# Fitting an antibody to a small Ferrovum protein

An aspartate on a helix sat in the middle of this binding site, flanked by leucines, with a tyrosine and a proline to one side and a histidine-bearing loop to the other. The target was the UPF0125 protein FV185_05700 from an unclassified Ferrovum, possibly just one domain of it, and the binder was an antibody Fv. All structures and binding outcomes here are predictions, with no experimental measurements behind them.

Target sequence: MICIVGEYVDIKVVYALRDQQWLTSLSVPELTTLEDAIQLSHILDHVPQHEKAQLVFGINGKVRPHHTKLNQGDRVEIYRPRLVNPKEQRRQRA

Starting Fv: VH: QVQLVESGGGLVKPGGSLRLSCVSSGFTFSDNEMSWVRQAPGGGLEWVANILPSGSLKYYVDSVKGRFTSSRDNTKNSLFLQLNSLRAEDTGIYYCTRLGPKKDNWGQGTLVTVSS VL: DVVLTQSPLSLPVILGQPASISCRSSQSLDESIYFNGLNWFQQRPGQSPRRLIYKASNRDSGVPERFSGSGSGTDFTLEISRVEAEDVGIYYCMQHSVFSSTFGQGTKVEIK

Here is the predicted structure of the unmutated complex.
């Protein structure tokens, strides 16, 4: 079998905490979404489900929708929520 | 305790159709890629299909492309395989499986027999 | 497509003795598209398969230490250091990617 250029993309997935960072590389098919790539990476397997619901996902330093399709070389990022006071949270939503 | 339970197998004539189901419990189904694997009588294991966690992409072994369709309903923790235009060579036990990084899970299998 | 070729296909063994099964891949499995690298499965008579080894050399949870895997690239080996009666069955090597998975032909292990 020959892997045809453009059938898959190579990506990195990063999950960073204040003191700790996980990084993994993987190849995923073209048209793979941000959310599917994170699941295929298994980078969050140690994270309880209720904590996963609060995580935010991005690509190349920018928060993106979960269904965003990935490109060659993308760095998929998983952000933990910051503790902010309620006023600041409300302003961010505006 | 993880469980995968296949159903929907049976005896069918060539050219017929069957719909296989796999109901899961004990893990977060929507987080996981799922696969179908079959085994002919007295034969080895053959991968049939993969489906991504969201169901967005699906891949099949060449011998079943255009005839089999996998799908999933993440709200019901269920995986499906629609078998159309069945041939004698499709006879076998069909397993629902999850291949995780440190664990795998298989159902008991459901028997599909394609015979005149 | 990746083709996996196992040797031998039939392996009679003596209880308490070592056993070895080889698997050769038609192309290198070192690329990240092969998520868990080379895997080894055991299927006991009348049972569903279960994985023993992932990423060539890592034992799955609950797998006895007498099972070990080695190799990289295209050449891989499963070893049983001391065969026990419960080890009878068929052993498969396997690669997995999102596009496809491939099993070897299987090696039937039986007590001599």
């Amino acid at each position: 079998m020959i892997c045809i250029v453009g059938e898959y993309v190579d990506i990195k997935v990063v999950y960073a905490l204040r003191d700790q960072q996980w990084l993994t590389s993987l190849s995923v098919p073209e048209l793979t979404t941000l959310e599917d790539a994170i699941q295929l990476s298994h980078i969050l397997d140690h994270v309880p489900q209720h904590e996963k619901a609060q995580l935010v996902f991005g690509i190349n330093g920018k928060v993106r929708p979960h269904h965003t399709k990935l490109n060659q070389g993308d760095r998929v990022e998983i952000y933990r929520p910051r503790l902010v006071n309620p006023k600041e949270q409300r302003r961010q939503r505006a | 305790q993880v469980q995968l339970v296949e159903s929907g197998g049976g005896l069918v004539k060539p050219g017929g159709s069957l719909r296989l189901s796999c109901v899961s419990s004990g893990f977060t189904f929507s987080d996981n890629e799922m696969s179908w694997v079959r085994q002919a009588p007295g034969g080895g294991l053959e991968w049939v299909a993969n489906i991504l966690p969201s169901g967005s992409l699906k891949y099949y072994v060449d011998s079943v492309k255009g005839r089999f369709t996998s799908s999933r309903d993440n709200t019901k923790n269920s995986l499906f395989l629609q078998l159309n235009s069945l041939r004698a060579e499709d006879t076998g036990i069909y397993y629902c499986t999850r291949l995780g990084p440190k664990k795998d899970n298989w159902g008991q299998g459901t028997l599909v027999t394609v015979s005149s | 497509d990746v083709v996996l070729t196992q040797s031998p296909l039939s392996l009679p063994v003596i209880l308490g003795q070592p056993a070895s099964i080889s698997c050769r891949s038609s192309q290198s499995l070192d690329e990240s598209i092969y998520f868990n690298g080379l895997n080894w499965f055991q299927q006991r008579p009348g049972q569903s398969p279960r994985r023993l080894i992932y990423k060539a050399s890592n034992r799955d949870s609950g797998v006895p230490e007498r099972f070990s895997g080695s190799g990289s690239g295209t050449d891989f080996t499963l070893e049983i250091s001391r065969v026990e009666a419960e080890d009878v069955g068929i052993y498969y090597c396997m690669q997995h990617s999102v596009f496809s998975s491939t099993f070897g032909q299987g090696t039937k292990v039986e007590i001599k």

Numbering runs sequentially along each chain, without an antibody scheme. Initially, heavy CDR-H2 surrounded that aspartate, target Asp36, while the light chain covered target Tyr8, Leu26 and Pro29. Each mutant was built on the running best and compared with it.

## 1. Light Phe99Met

This CDR-L3 substitution was expected to enhance affinity. Phenylalanine had rested against target Tyr8 and Pro29, and methionine kept both while reaching Gly6, perhaps because a flexible chain follows this surface better than a rigid ring. Elsewhere, light Ser97 gained a hydrogen bond to target Tyr8, and heavy Leu57 met target Thr32. The mutant became the running best.

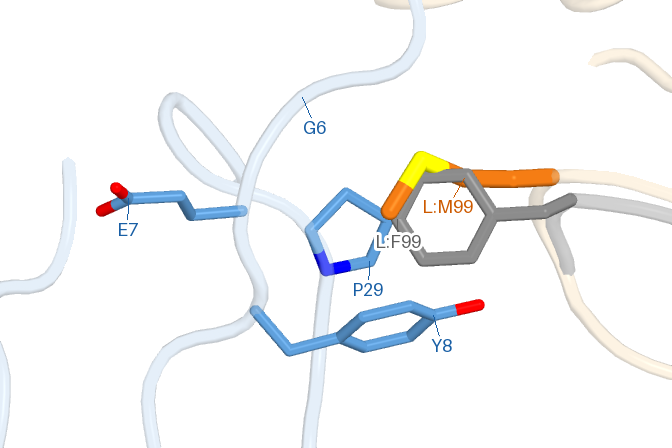
Light Phe99Met beside target Gly6, Tyr8 and Pro29, with the old side chain gray, the new one orange and the target blue. The close-ups each come from a single predicted structure, whose polar contacts are dashed; the description keeps to bonds found in a majority of the models.

## 2. Heavy Leu57Ile / light Ile33Asn

The pair was expected to hurt badly. In CDR-H2, isoleucine kept target Leu31 but lost Thr32. In CDR-L1, polar asparagine gave up target Tyr8 and only grazed Ser27, while light Phe35 left target Leu26. Lost packing may have outweighed a new salt bridge between heavy Lys103 and target Asp45.

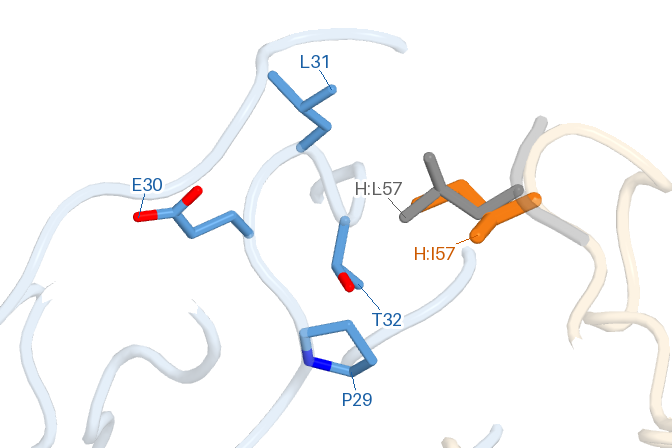
Heavy Leu57Ile near target Leu31 and Thr32.

## 3. Heavy Glu33Gln / heavy Lys58Thr / light Tyr34Gly

Together, these were expected to help, and all were carried forward. Heavy Gln33 lay against target Leu40 as glutamate had, possibly benefiting from having no charge beside a leucine. Neither other position held a steady contact before or after. The bridge from heavy Lys103 to target Asp45 appeared, while the first mutant's added heavy Leu57 and light Ser97 contacts vanished. No single substitution could be credited.

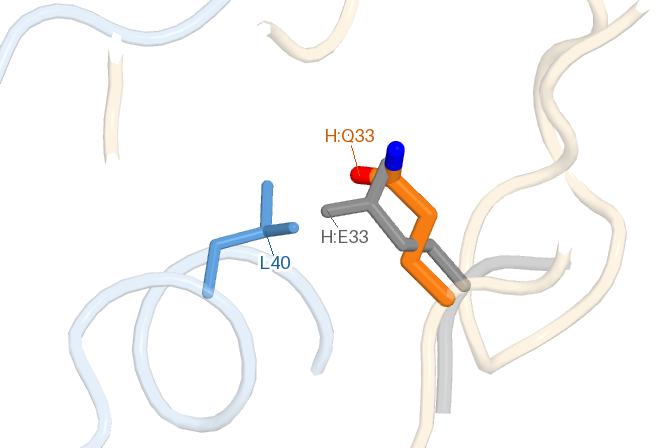
Heavy Glu33Gln against target Leu40.

## 4. Heavy Asn32Asp / heavy Lys103Arg

Affinity was expected to rise with this pair, which became the running best. In CDR-H3, arginine preserved the salt bridge to target Asp45 and added packing on His42, plausibly through its broad, flat guanidinium group. In CDR-H1, Asp32 brushed target His42, where asparagine had made no lasting contact. Either substitution could have contributed.

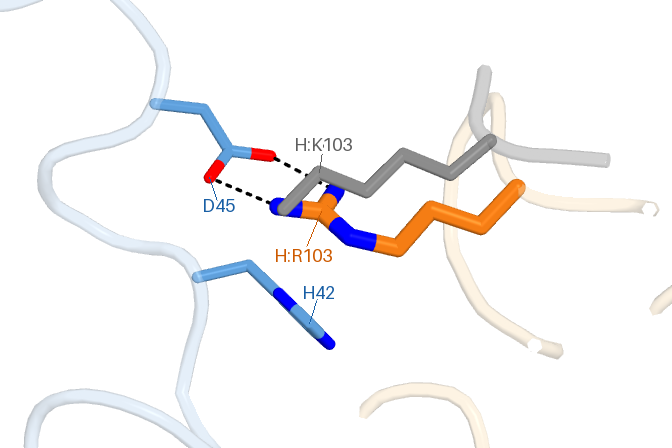
Heavy Lys103Arg with target His42 and Asp45.

## 5. Heavy Ser54Pro / heavy Ser56Ala / heavy Leu57Met

This CDR-H2 mutant was expected to reduce affinity sharply. It had no reliable binding position, so its contacts could not be read. The serines had hydrogen-bonded to target Asp36, and the leucine had covered Leu31. Neither proline nor alanine has a hydroxyl, and proline also lacks a backbone NH, which probably left the target carboxylate without its partners.

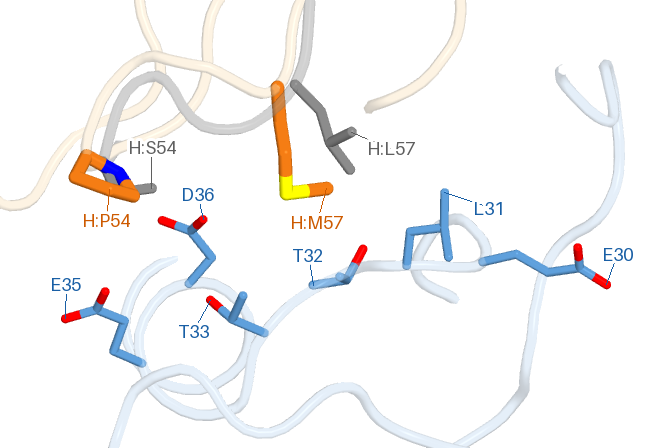
Heavy Ser54Pro and Leu57Met, laid onto the earlier design's pose, near target Leu31 and Asp36.

## 6. Heavy Asp32Glu

Lengthening this acid was expected to make little difference. Aspartate's faint touch on target His42 disappeared with glutamate, suggesting that it had mattered little. The running best kept Asp32.

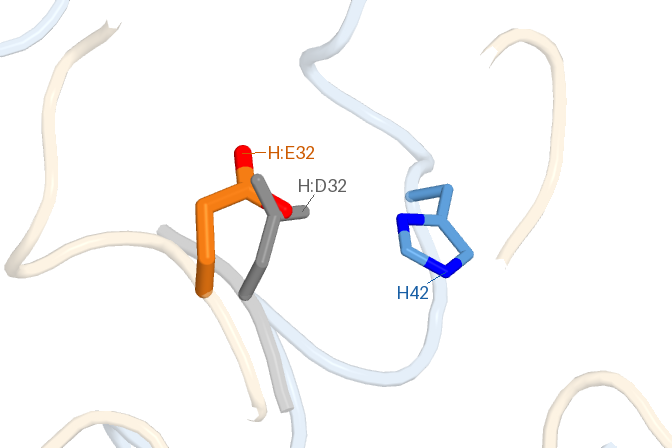
Heavy Asp32Glu near target His42.

## 7. Heavy Pro101Ile

Isoleucine here was expected to hurt. Proline had packed against target His42, whereas its replacement found no steady partner. The compact ring probably both fitted the histidine and held CDR-H3 in shape, which a branched side chain could not reproduce.

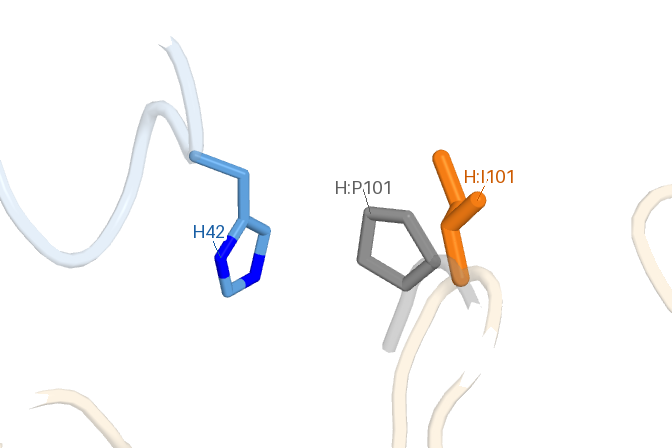
Heavy Pro101Ile near target His42.

## 8. Heavy Ser56Tyr / light Asn36Arg / light Met99Tyr

These substitutions were expected to reduce affinity greatly. Heavy Tyr56 abandoned target Asp36 for Lys69, and previously unengaged light position 36 hydrogen-bonded to the target Leu40 backbone. Light Tyr99 kept target Pro29 but traded Gly6 and Tyr8 for Glu7, giving up a backbone hydrogen bond to Tyr8 that methionine had by then acquired. Heavy Gln33 also left target Leu40. The new hydrogen bonds apparently could not replace the old fit.

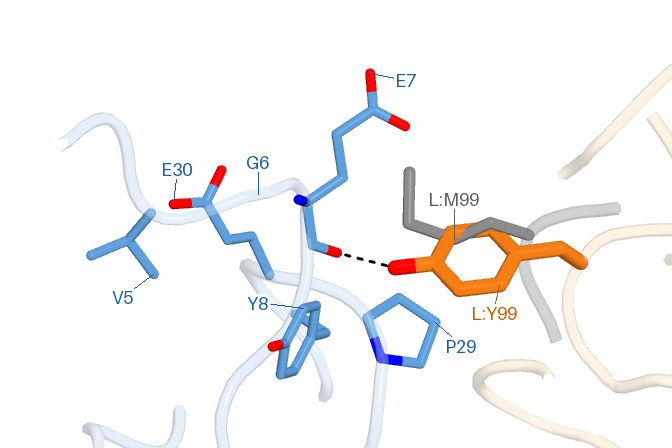
Light Met99Tyr among target Gly6, Glu7, Tyr8 and Pro29.

## 9. Heavy Thr28Leu / light Asn36Tyr / light Met99Leu

The combination was expected to hurt. Heavy Leu28 leaned on target Gln49 as threonine had, and light Tyr36 merely skimmed target Leu40. Light Leu99 retained target Tyr8 and Pro29 but lost Gly6 and the backbone hydrogen bond. Leucine's shorter reach was a plausible cause, though it was not tested alone.

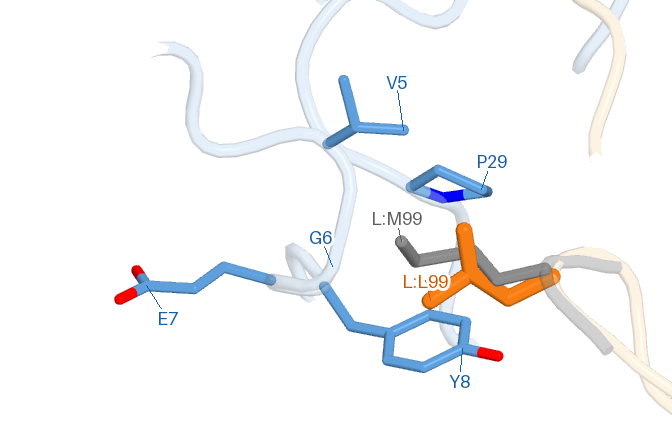
Light Met99Leu beside target Gly6, Tyr8 and Pro29.

## 10. Heavy Thr28Ala / heavy Asp31Ser / heavy Ser56Asp

This mutant was expected to leave affinity about the same, and was not adopted. Packing from heavy position 28 to target Gln49 faded. Heavy Asp31's hydrogen bond to target Gln39 and salt bridge to Lys52 disappeared, as did heavy Ser56's hydrogen bond to target Asp36. Only glancing contacts replaced them. The contacts did not explain this tolerance, but those bonds appeared dispensable here.

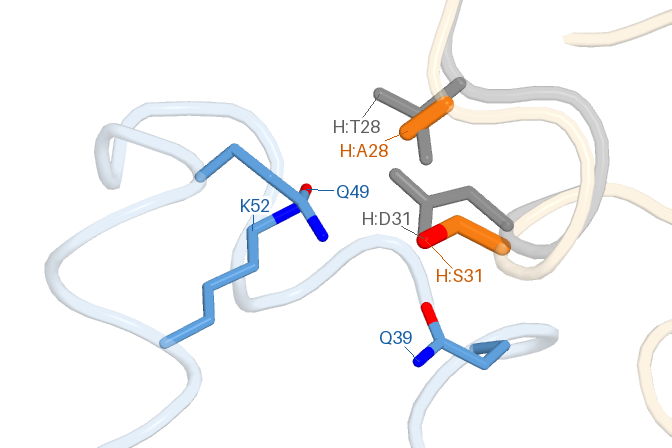
Heavy Asp31Ser and Thr28Ala facing target Gln39, Gln49 and Lys52.

## 11. Heavy Tyr59Ser / heavy Pro101Val / light Ser100Ile

These were expected to hurt severely. Small heavy Ser59 lost the tyrosine's packing on target Pro29, and heavy Val101, like isoleucine earlier, lost target His42. Light Ile100 only grazed target Tyr8, where serine had no steady contact. The antibody shifted, separating heavy Thr28 from target Gln49 and undoing light Met99's packing on target Tyr8. Losing support on both flanks may have unseated it.

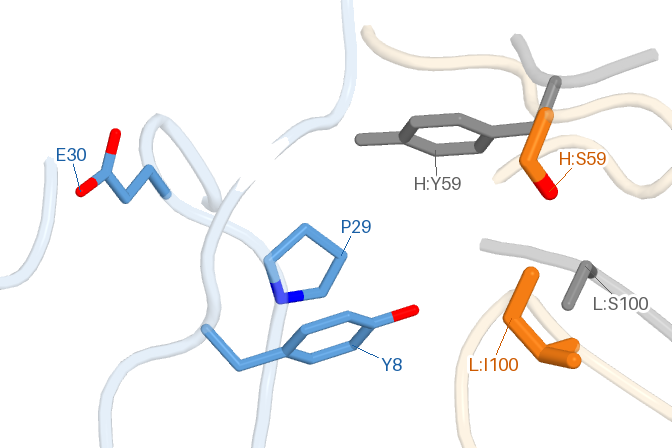
Heavy Tyr59Ser and light Ser100Ile near target Tyr8 and Pro29.

## 12. Heavy Arg103His / light Met99Phe

A steep fall in affinity was expected for this pair, and no dependable arrangement of the complex emerged. Histidine is shorter than arginine and mostly neutral, so it probably could not maintain the bridge to target Asp45. Phenylalanine also reversed the helpful first substitution beside target Gly6 and Tyr8.

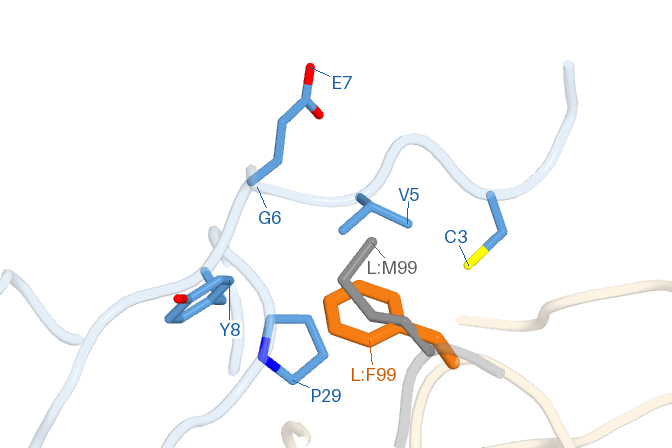
Light Met99Phe near target Gly6, Tyr8 and Pro29.

## 13. Heavy Arg103Tyr / light Met99Arg

This mutant was expected to hurt a great deal. Uncharged heavy Tyr103 lost target His42 and the salt bridge, scarcely reaching Asp45. Light Arg99 kept its hold on target Tyr8 and hydrogen-bonded to the Gly6 backbone, but no longer packed on Gly6 or Pro29. Positive charge seemed better placed opposite the target's acid than beside its proline.

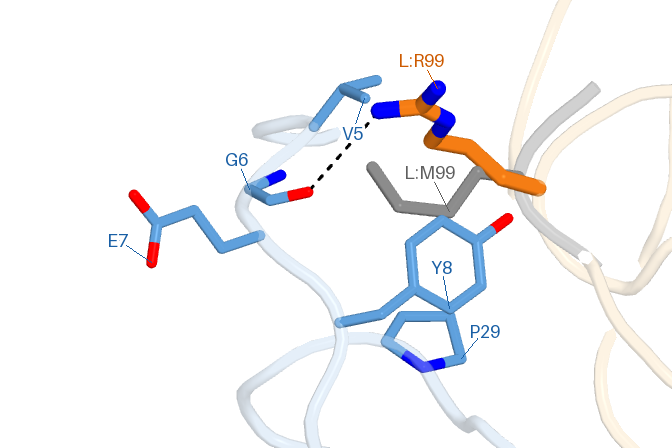
Light Met99Arg alongside target Gly6, Tyr8 and Pro29.

## 14. Heavy Ser30Asn / heavy Ser54Ala

Despite their modest size, these substitutions were expected to reduce affinity drastically. Heavy position 30 barely met target Gln39 in either form. Heavy Ala54 kept the backbone hydrogen bond to target Asp36 and packed on Glu35, but lost the hydroxyl's bond, while heavy Gln33 slipped off target Leu40. The missing hydroxyl was the likeliest explanation, although it was not isolated.

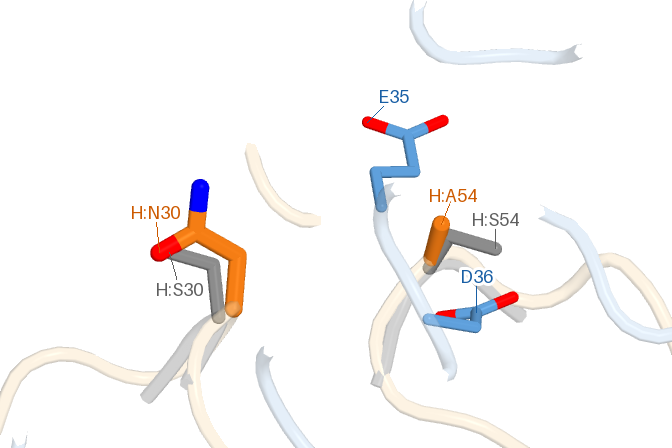
Heavy Ser54Ala and Ser30Asn with target Glu35 and Asp36.

## 15. Heavy Asp31Tyr / heavy Pro101Phe / light Gly34Ser

The trio was expected to reduce affinity. Heavy Tyr31 replaced polar bonds to target Gln39 and Lys52 with packing, and heavy Phe101 only brushed target His42. Light Ser34 lost glycine's slight touch on target Leu26, and heavy Thr28 left target Gln49. Since losing heavy Asp31 had been tolerated once, the missing proline was the stronger suspect.

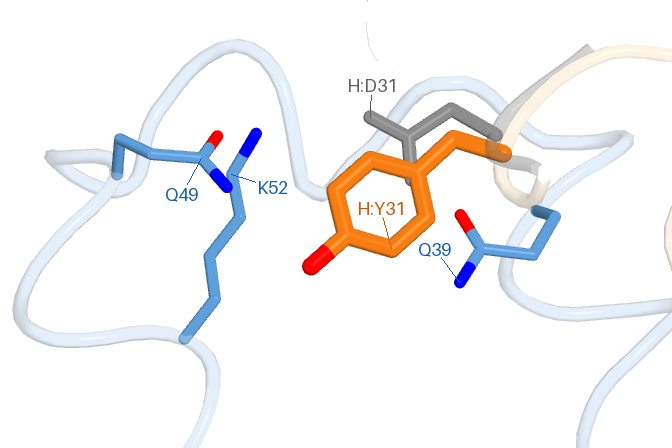
Heavy Asp31Tyr facing target Gln39, Gln49 and Lys52.

## 16. Heavy Asp31Thr / heavy Ser54Asp

These were expected to hurt heavily, and the complex could not be modelled with confidence. Threonine removed the charge that had paired with target Lys52. Probably more damaging, aspartate replaced the hydroxyl that had bonded to target Asp36, setting like charges face to face.

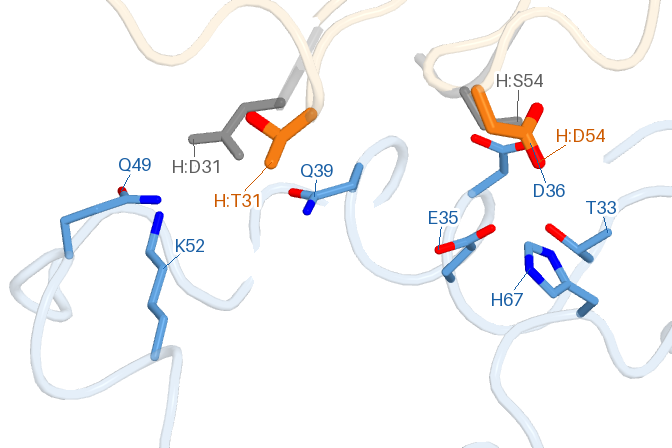
Heavy Asp31Thr and Ser54Asp, laid onto the earlier design's pose, near target Asp36, Gln39 and Lys52.

## What the predictions favor

The fourth mutant was best overall, with a confidently modelled interface, and was expected to enhance affinity greatly over the start. It carried heavy Asn32Asp / Glu33Gln / Lys58Thr / Lys103Arg and light Tyr34Gly / Phe99Met.

Final Fv: VH: QVQLVESGGGLVKPGGSLRLSCVSSGFTFSDDQMSWVRQAPGGGLEWVANILPSGSLTYYVDSVKGRFTSSRDNTKNSLFLQLNSLRAEDTGIYYCTRLGPKRDNWGQGTLVTVSS VL: DVVLTQSPLSLPVILGQPASISCRSSQSLDESIGFNGLNWFQQRPGQSPRRLIYKASNRDSGVPERFSGSGSGTDFTLEISRVEAEDVGIYYCMQHSVMSSTFGQGTKVEIK

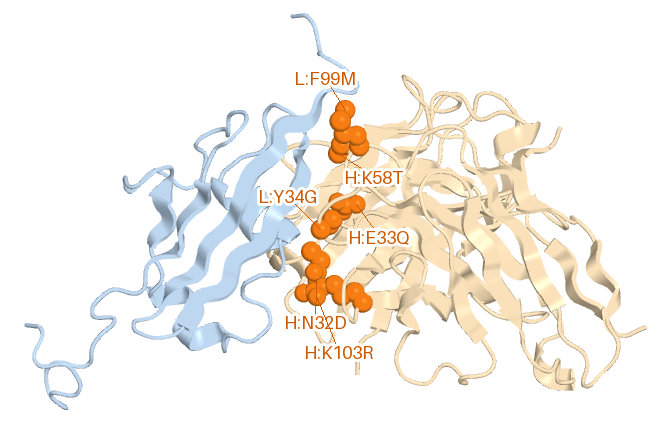
The final complex, with the target pale blue, the binder pale orange and side chains that differ from the start shown as orange spheres.

The predictions favored a small hydrogen-bond donor, heavy Ser54, against target Asp36. At target His42 and Asp45, they favored compact heavy Pro101 with long, positive heavy Arg103. Across target Gly6, Tyr8 and Pro29, they preferred flexible, nonpolar light Met99. Heavy Tyr59 and light Val98 also covered target Pro29, and heavy Leu52 and Pro53 helped cover target Leu40, though of these only Tyr59 was varied.

Heavy positions 28, 31, 32 and 56 tolerated some substitutions, though not necessarily bulky ones. The clearest things to avoid were replacing heavy Pro101 with a larger or branched side chain and returning a ring to light position 99. Combined substitutions also argued, less directly, against removing the hydroxyl at heavy 54, placing an acid there, or giving up the positive charge at heavy 103.